Biochemist: The target is a nucleotidyltransferase domain-containing protein from Chloroflexota: MATEKELVALKTRLSPQERRALQEFVAYLHKATLGAVERVALFGSKARGDSERDSDIDVLVILKEEDRQVRREILRRAARLSLEYDVLLSPRVIGRKRWEELQGFSLYQNVQREAVDLSAETIGI

The starting binder is a nanobody: QVQLVESGGGLVQAGGSLRLSCAASGATSSLLVMTWFRQAPGKEREFVAAVLLSDPGTTYLPSVKGRFTISRDNAKNTVYLQMSSLKPEDTAVYYCGGGKTFRARRVENIDYWGQGTQVTVSS

The predicted pose of the binder on its target:
Amino acid sequence: MATEKELVALKTRLSPQERRALQEFVAYLHKATLGAVERVALFGSKARGDSERDSDIDVLVILKEEDRQVRREILRRAARLSLEYDVLLSPRVIGRKRWEELQGFSLYQNVQREAVDLSAETIGI
Amino acid sequence: QVQLVESGGGLVQAGGSLRLSCAASGATSSLLVMTWFRQAPGKEREFVAAVLLSDPGTTYLPSVKGRFTISRDNAKNTVYLQMSSLKPEDTAVYYCGGGKTFRARRVENIDYWGQGTQVTVSS
Repeated sequence: MATEKELVALKTRLSPQERRALQEFVAYLHKATLGAVERVALFGSKARGDSERDSDIDVLVILKEEDRQVRREILRRAARLSLEYDVLLSPRVIGRKRWEELQGFSLYQNVQREAVDLSAETIGI
Repeated sequence: QVQLVESGGGLVQAGGSLRLSCAASGATSSLLVMTWFRQAPGKEREFVAAVLLSDPGTTYLPSVKGRFTISRDNAKNTVYLQMSSLKPEDTAVYYCGGGKTFRARRVENIDYWGQGTQVTVSS
């Protein structure tokens, strides 16, 4: 769960368009996937606070189970929102088991250090 | 290595319709988005519409929404702009663009351009 400090920092790092796109994406992930999504977190340069203006919005999406159809729908929604808001949503969609197998690799370690968890309560960031 | 060729421009009376086509050839698998921009005399090139190539998704300049429809035919590597209810202020050279990024509303983010096709709307 993101802290109040983390949420305030996110508001200053994201443009208004980026905030709206992320808000809609997070809402979609928690509502439309009907409980298939276990974790949603921002990572990468936006989470660290060292991003350049046009950098990606890197979003980790952990599914309870691998599901190709759900992954495809998530990727489609991100592409559509990116086009609509003129932003770069970059989701990484991984099943829980596969995510746990990555514990020894840099992606997992980076997320553990820097990620900001995004819950349904963070929709209004 | 992507070539874009527009066609379908012309002279039309206000209230009329035109359909523009943009045929893409070459290394088109690198493209994520195809767009239409337009440039009126003395003005900068402005975004009109865009369509995703891998998944349905479109966006429009607000002043053309409801009047213009962008669509694509994947088998022909062609994108269309159906323009209806045309107004004199739609008069411009229309350019097809192809982009390697979803950030396709700005001229500097478009990787390939066609030669342009003139649309003139008389009152």

How does it sit?

Structural biologist: All the structures and binding outcomes here are computed, not measured. In the binder's CDR2 loop, L52 rests against target helix residues A79 and L83, T59 meets L83, and D55 forms a salt bridge with R76. In CDR3, F102 covers target A79 and S82. Binder R103 pairs with target E18 and D54 and lies along the loop at D86, V87 and L88, while binder R105 also meets D86.

Biochemist: What happens with G57P/R106K?

Structural biologist: Binder G57 grazes target R80 and L83, and R106 grazes target D86. The mutant is predicted to bind far worse, with no reliable placement. Proline may restrict CDR2, but either mutation could be responsible.

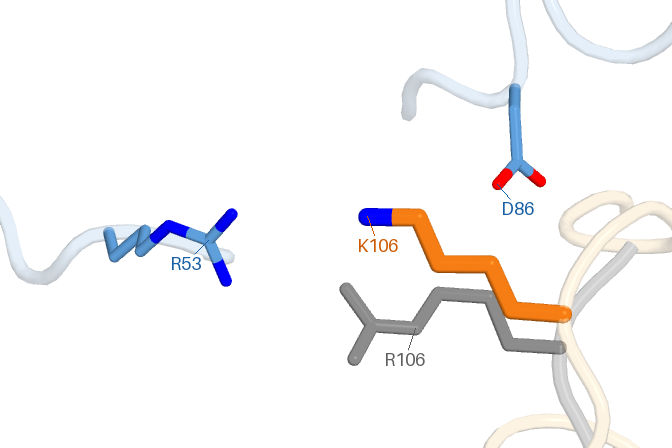
R106K near target R53 and D86, with the old side chain gray, the new one orange and target residues blue. These views use one predicted model apiece and draw its polar contacts as dashes; the text follows the consensus of the predictions, so the two can differ.

Biochemist: And T59S/R106Y?

Structural biologist: T59 leans on target L83, while R106 just reaches target D86. The pair is expected to hurt badly, leaving no dependable complex. Losing threonine's methyl group might contribute.

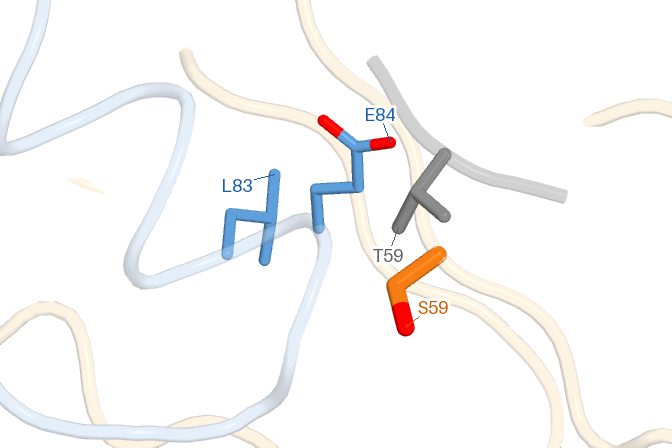
T59S beside target L83 and E84.

Biochemist: What about S54H/F102Y?

Structural biologist: Binder S54 has no steady partner, and F102 covers target A79 and S82. This mutant is predicted to bind better and becomes the current lead. Y102 keeps the same contacts and binder H54 gains no steady ones, so the contacts don't explain the improvement.

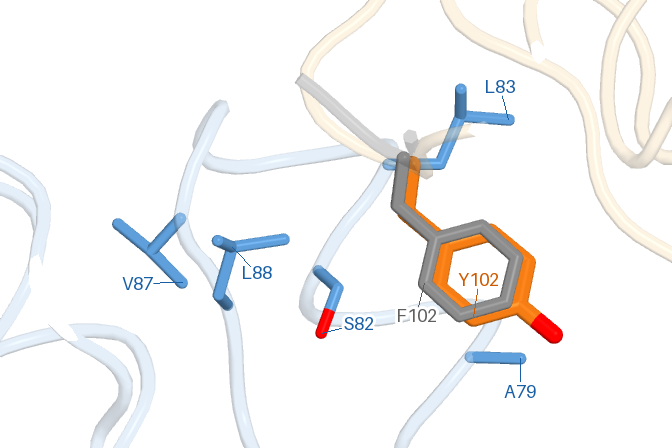
F102Y among target A79, S82, L83, V87 and L88.

Biochemist: From that lead, what does L52V do?

Structural biologist: L52 sits against target A79 and L83. With valine, the binder is predicted to bind far more weakly, and its position becomes uncertain. Both residues are hydrophobic, so leucine's shape probably matters on this patch.

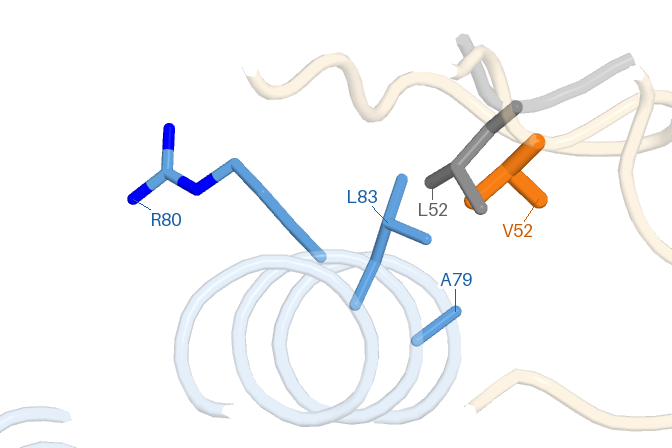
L52V facing target A79, R80 and L83.

Biochemist: How does V51I/T58S/R103H/R106F fare?

Structural biologist: V51 and T58 skim target L83. R103 pairs with target E18 and D54, and in the current lead R106 pairs with target D54 and D86. These mutations are expected to hurt greatly, and no clear arrangement emerges. Removing two positive charges from an acidic patch is a plausible cause.

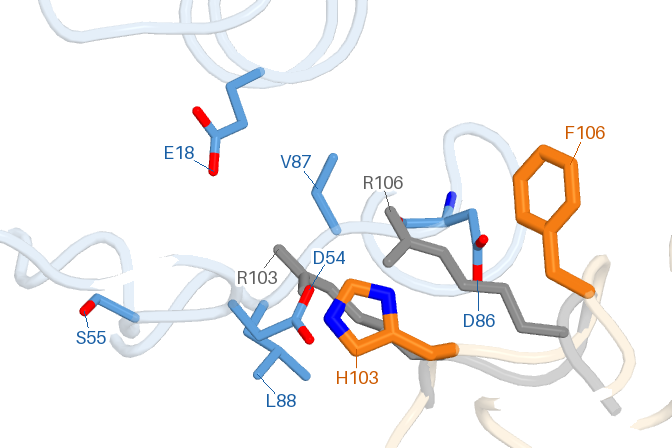
R103H/R106F with target E18, D54, S55, D86, V87 and L88.

Biochemist: And T59E/R103V?

Structural biologist: T59 contacts target L83; R103, besides its salt bridges, hydrogen-bonds to the backbone of target D86. The mutant is predicted to bind much worse, without a settled position. Valine cannot make arginine's polar contacts, and glutamate may sit poorly beside leucine.

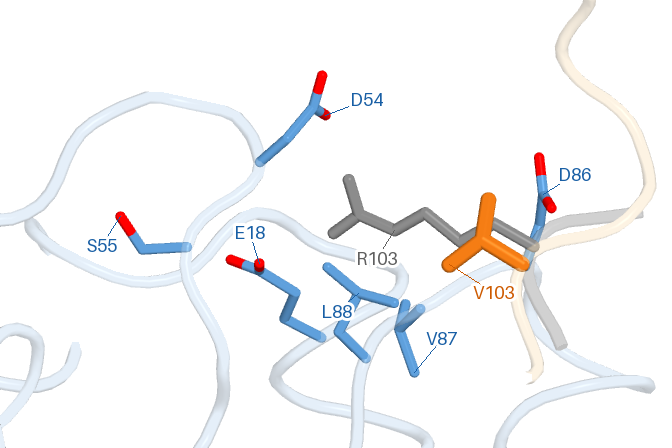
R103V with target E18, D54, S55, D86, V87 and L88.

Biochemist: What comes of D55S/G57K/Y102R/R105K?

Structural biologist: Binder D55 pairs with target R76, G57 brushes target R80 and L83, Y102 covers target A79 and S82, and R105 makes a backbone hydrogen bond to target D86. The set is expected to hurt severely. No trustworthy complex results, perhaps because it adds positive charge near a helix already carrying arginines.

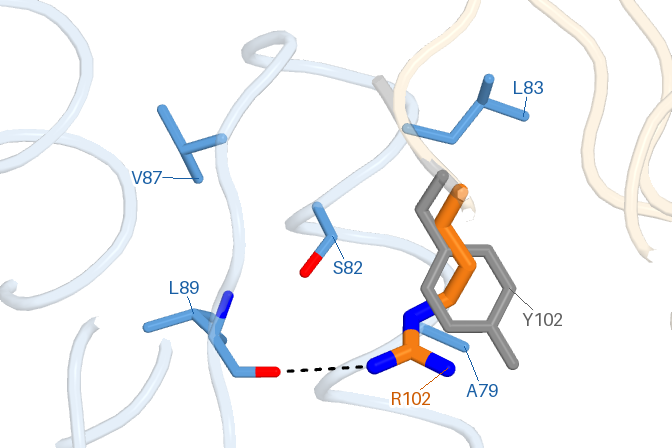
Y102R among target A79, S82, L83, V87 and L89.

Biochemist: What about P56W alone?

Structural biologist: P56 makes only glancing contact with target R76 and R80. The mutant is predicted to bind far more weakly and cannot be placed reliably. Tryptophan may be too bulky, or proline may help shape the loop.

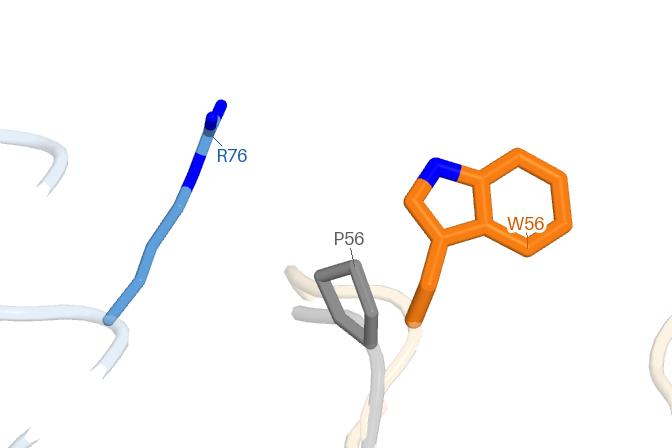
P56W beside target R76.

Biochemist: And T59I?

Structural biologist: T59 rests on target L83. Isoleucine is expected to hurt. It touches target L83 and E84, and binder P56 settles against target R76, but binder V33 loses its contact with L83. The larger side chain may disturb the surrounding fit.

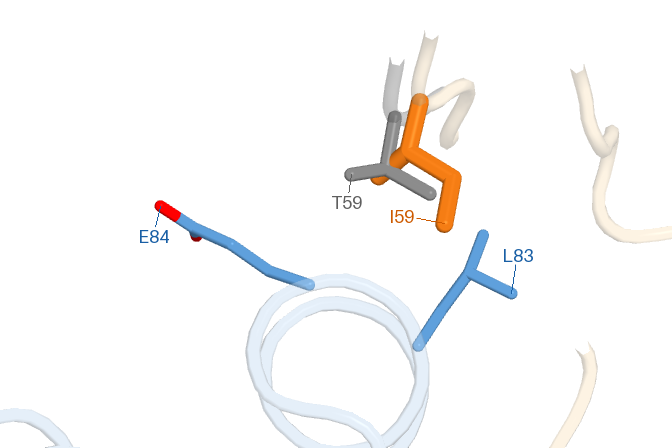
T59I beside target L83 and E84.

Biochemist: How about G57R/T58A/A104L/R106Y?

Structural biologist: G57, T58 and A104 all skirt target L83, with G57 also near target R80 and A104 near target D86. R106 pairs with target D54 and D86. This mutant is predicted to bind far worse, with no clear docking position. Enlarging two small residues might crowd the interface.

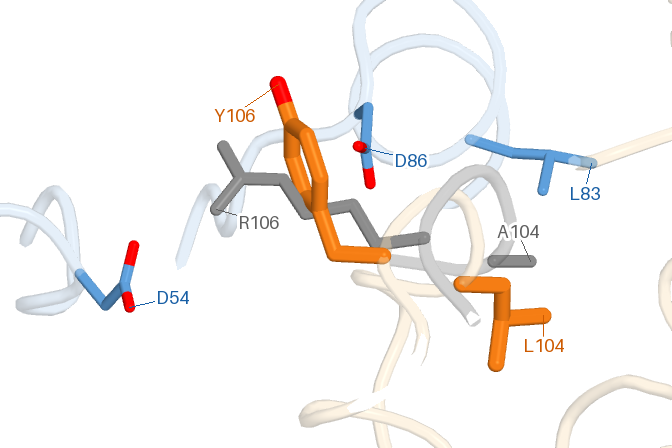
A104L/R106Y near target D54, L83 and D86.

Biochemist: What does L52F/P56S/T58E/T59V do?

Structural biologist: L52 meets target A79 and L83, and P56 brushes target R76 and R80. T59 and, faintly, T58 also touch L83. Together the mutations are expected to hurt greatly, leaving the placement unresolved. CDR2 may no longer match the helix, though no single mutation can be blamed.

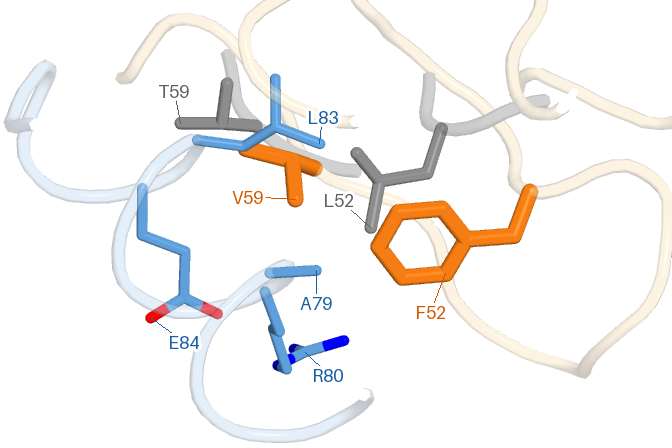
L52F/T59V facing target A79, R80, L83 and E84.

Biochemist: And V51T/L52S/Y102H/R106Y?

Structural biologist: V51 skims target L83, L52 and Y102 share target A79, and R106 pairs with target D54 and D86. The mutant is predicted to bind worse. H102 contacts target A79, S82 and L83, and Y106 meets target D86; binder D55 and T101 gain contacts with target A79 and L88, respectively. But T51 and S52 only graze L83, and binder V33 loses it, so thinner hydrophobic cover there may outweigh the gains.

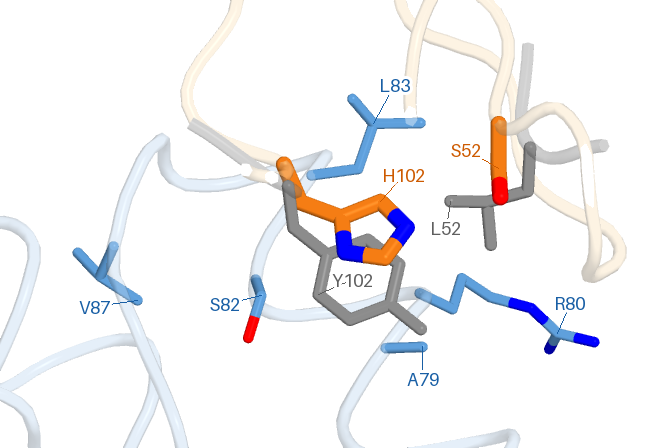
L52S/Y102H with target A79, R80, S82, L83 and V87.

Biochemist: What happens with Y102W?

Structural biologist: Y102 lies over target A79 and S82. With tryptophan, the binder is predicted to bind more weakly. The ring additionally reaches target A78, but binder V33 loses target L83, and binder R106 approaches the like-charged target R53. The bigger ring may shift the binder unfavorably.

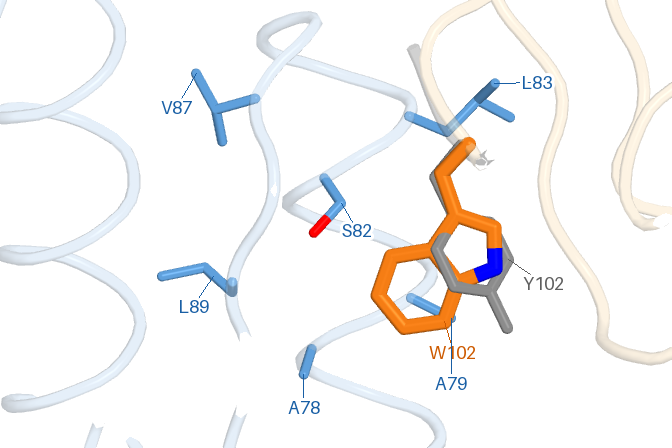
Y102W among target A78, A79, S82, L83, V87 and L89.

Biochemist: And D55A?

Structural biologist: Binder D55 lies against target R76 and forms a salt bridge with it. The mutation is expected to help, and joins the current lead. A55 still touches R76, and binder H54 gains a backbone hydrogen bond to that arginine. Salt bridges carry a cost in displaced water, so this one may have been worth less than the new fit.

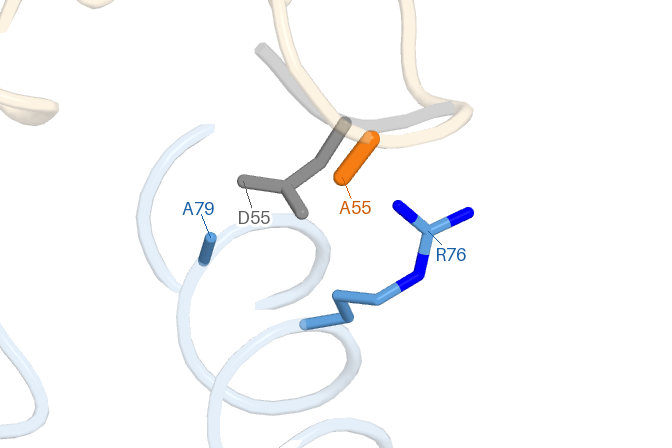
D55A beside target R76 and A79.

Biochemist: What about M34V/P56Q/T101H/R106Y?

Structural biologist: M34, in CDR1, has no steady target contact. P56 now rests on target R76, T101 grazes target L88, and R106 pairs with target D54. Predicted to bind more tightly, this mutant becomes the current lead. V34 still lacks a partner, Q56 brushes target R80, and H101 settles against target L88. Y106 contacts and hydrogen-bonds to target D86, while R103 gains a salt bridge there and loses some contact with target D54. A closer fit to the target loop may explain the gain, but the credit cannot be divided, and R106Y also appears in mutants that fare worse.

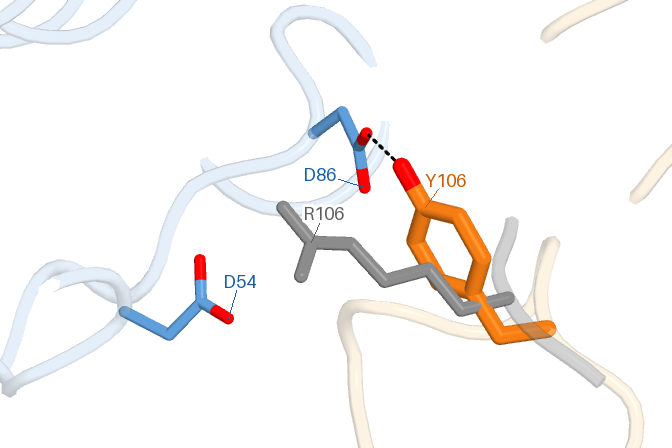
R106Y near target D54 and D86.

Biochemist: And R103V/Y106V?

Structural biologist: R103 pairs with target D54 and D86 and lies along V87 and L88; Y106 hydrogen-bonds to D86. The pair is expected to hurt severely, and no convincing complex remains. Valines probably lack the reach and polar groups this loop needs.

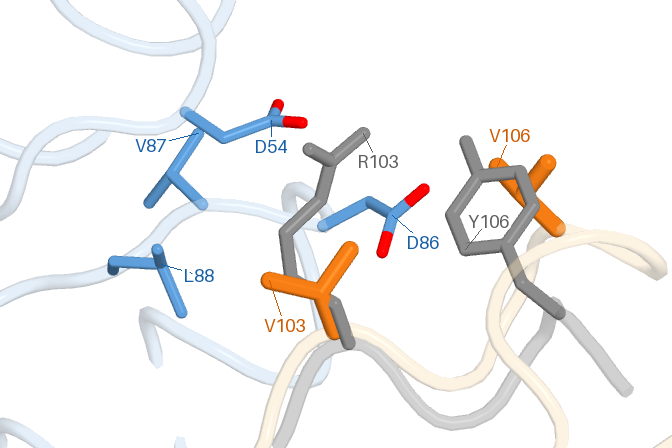
R103V/Y106V with target D54, D86, V87 and L88.

Biochemist: Which design is best overall?

Structural biologist: The one carrying M34V/S54H/D55A/P56Q/T101H/F102Y/R106Y. It is predicted to bind far better than the start, with a confidently modelled interface: QVQLVESGGGLVQAGGSLRLSCAASGATSSLLVVTWFRQAPGKEREFVAAVLLHAQGTTYLPSVKGRFTISRDNAKNTVYLQMSSLKPEDTAVYYCGGGKHYRARYVENIDYWGQGTQVTVSS

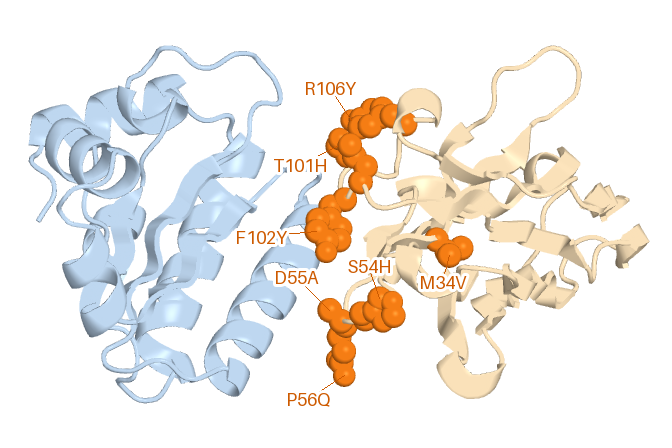
The whole final complex, with the target pale blue, the binder pale orange and side chains that differ from the start as orange spheres.

Biochemist: So what does this target want from a binder?

Structural biologist: Along the target helix, the predictions favor a close fit: leucine at binder position 52 against A79, R80 and L83, threonine at 59 against L83, and tyrosine at 102 over A79 and S82. Beside target R76 they prefer alanine to aspartate at 55, with binder H54 supplying a backbone hydrogen bond.

At the target loop, they favor arginine at 103 reaching D54 and D86. The best design supports it with H101 against target L88, Y106 bonding to target D86, and R105 bonding to the backbone of target E84, though none of these four positions is changed alone. The predictions argue against valine at 52, isoleucine at 59, tryptophan at 56 or 102, and combinations that replace binder G57 or R103.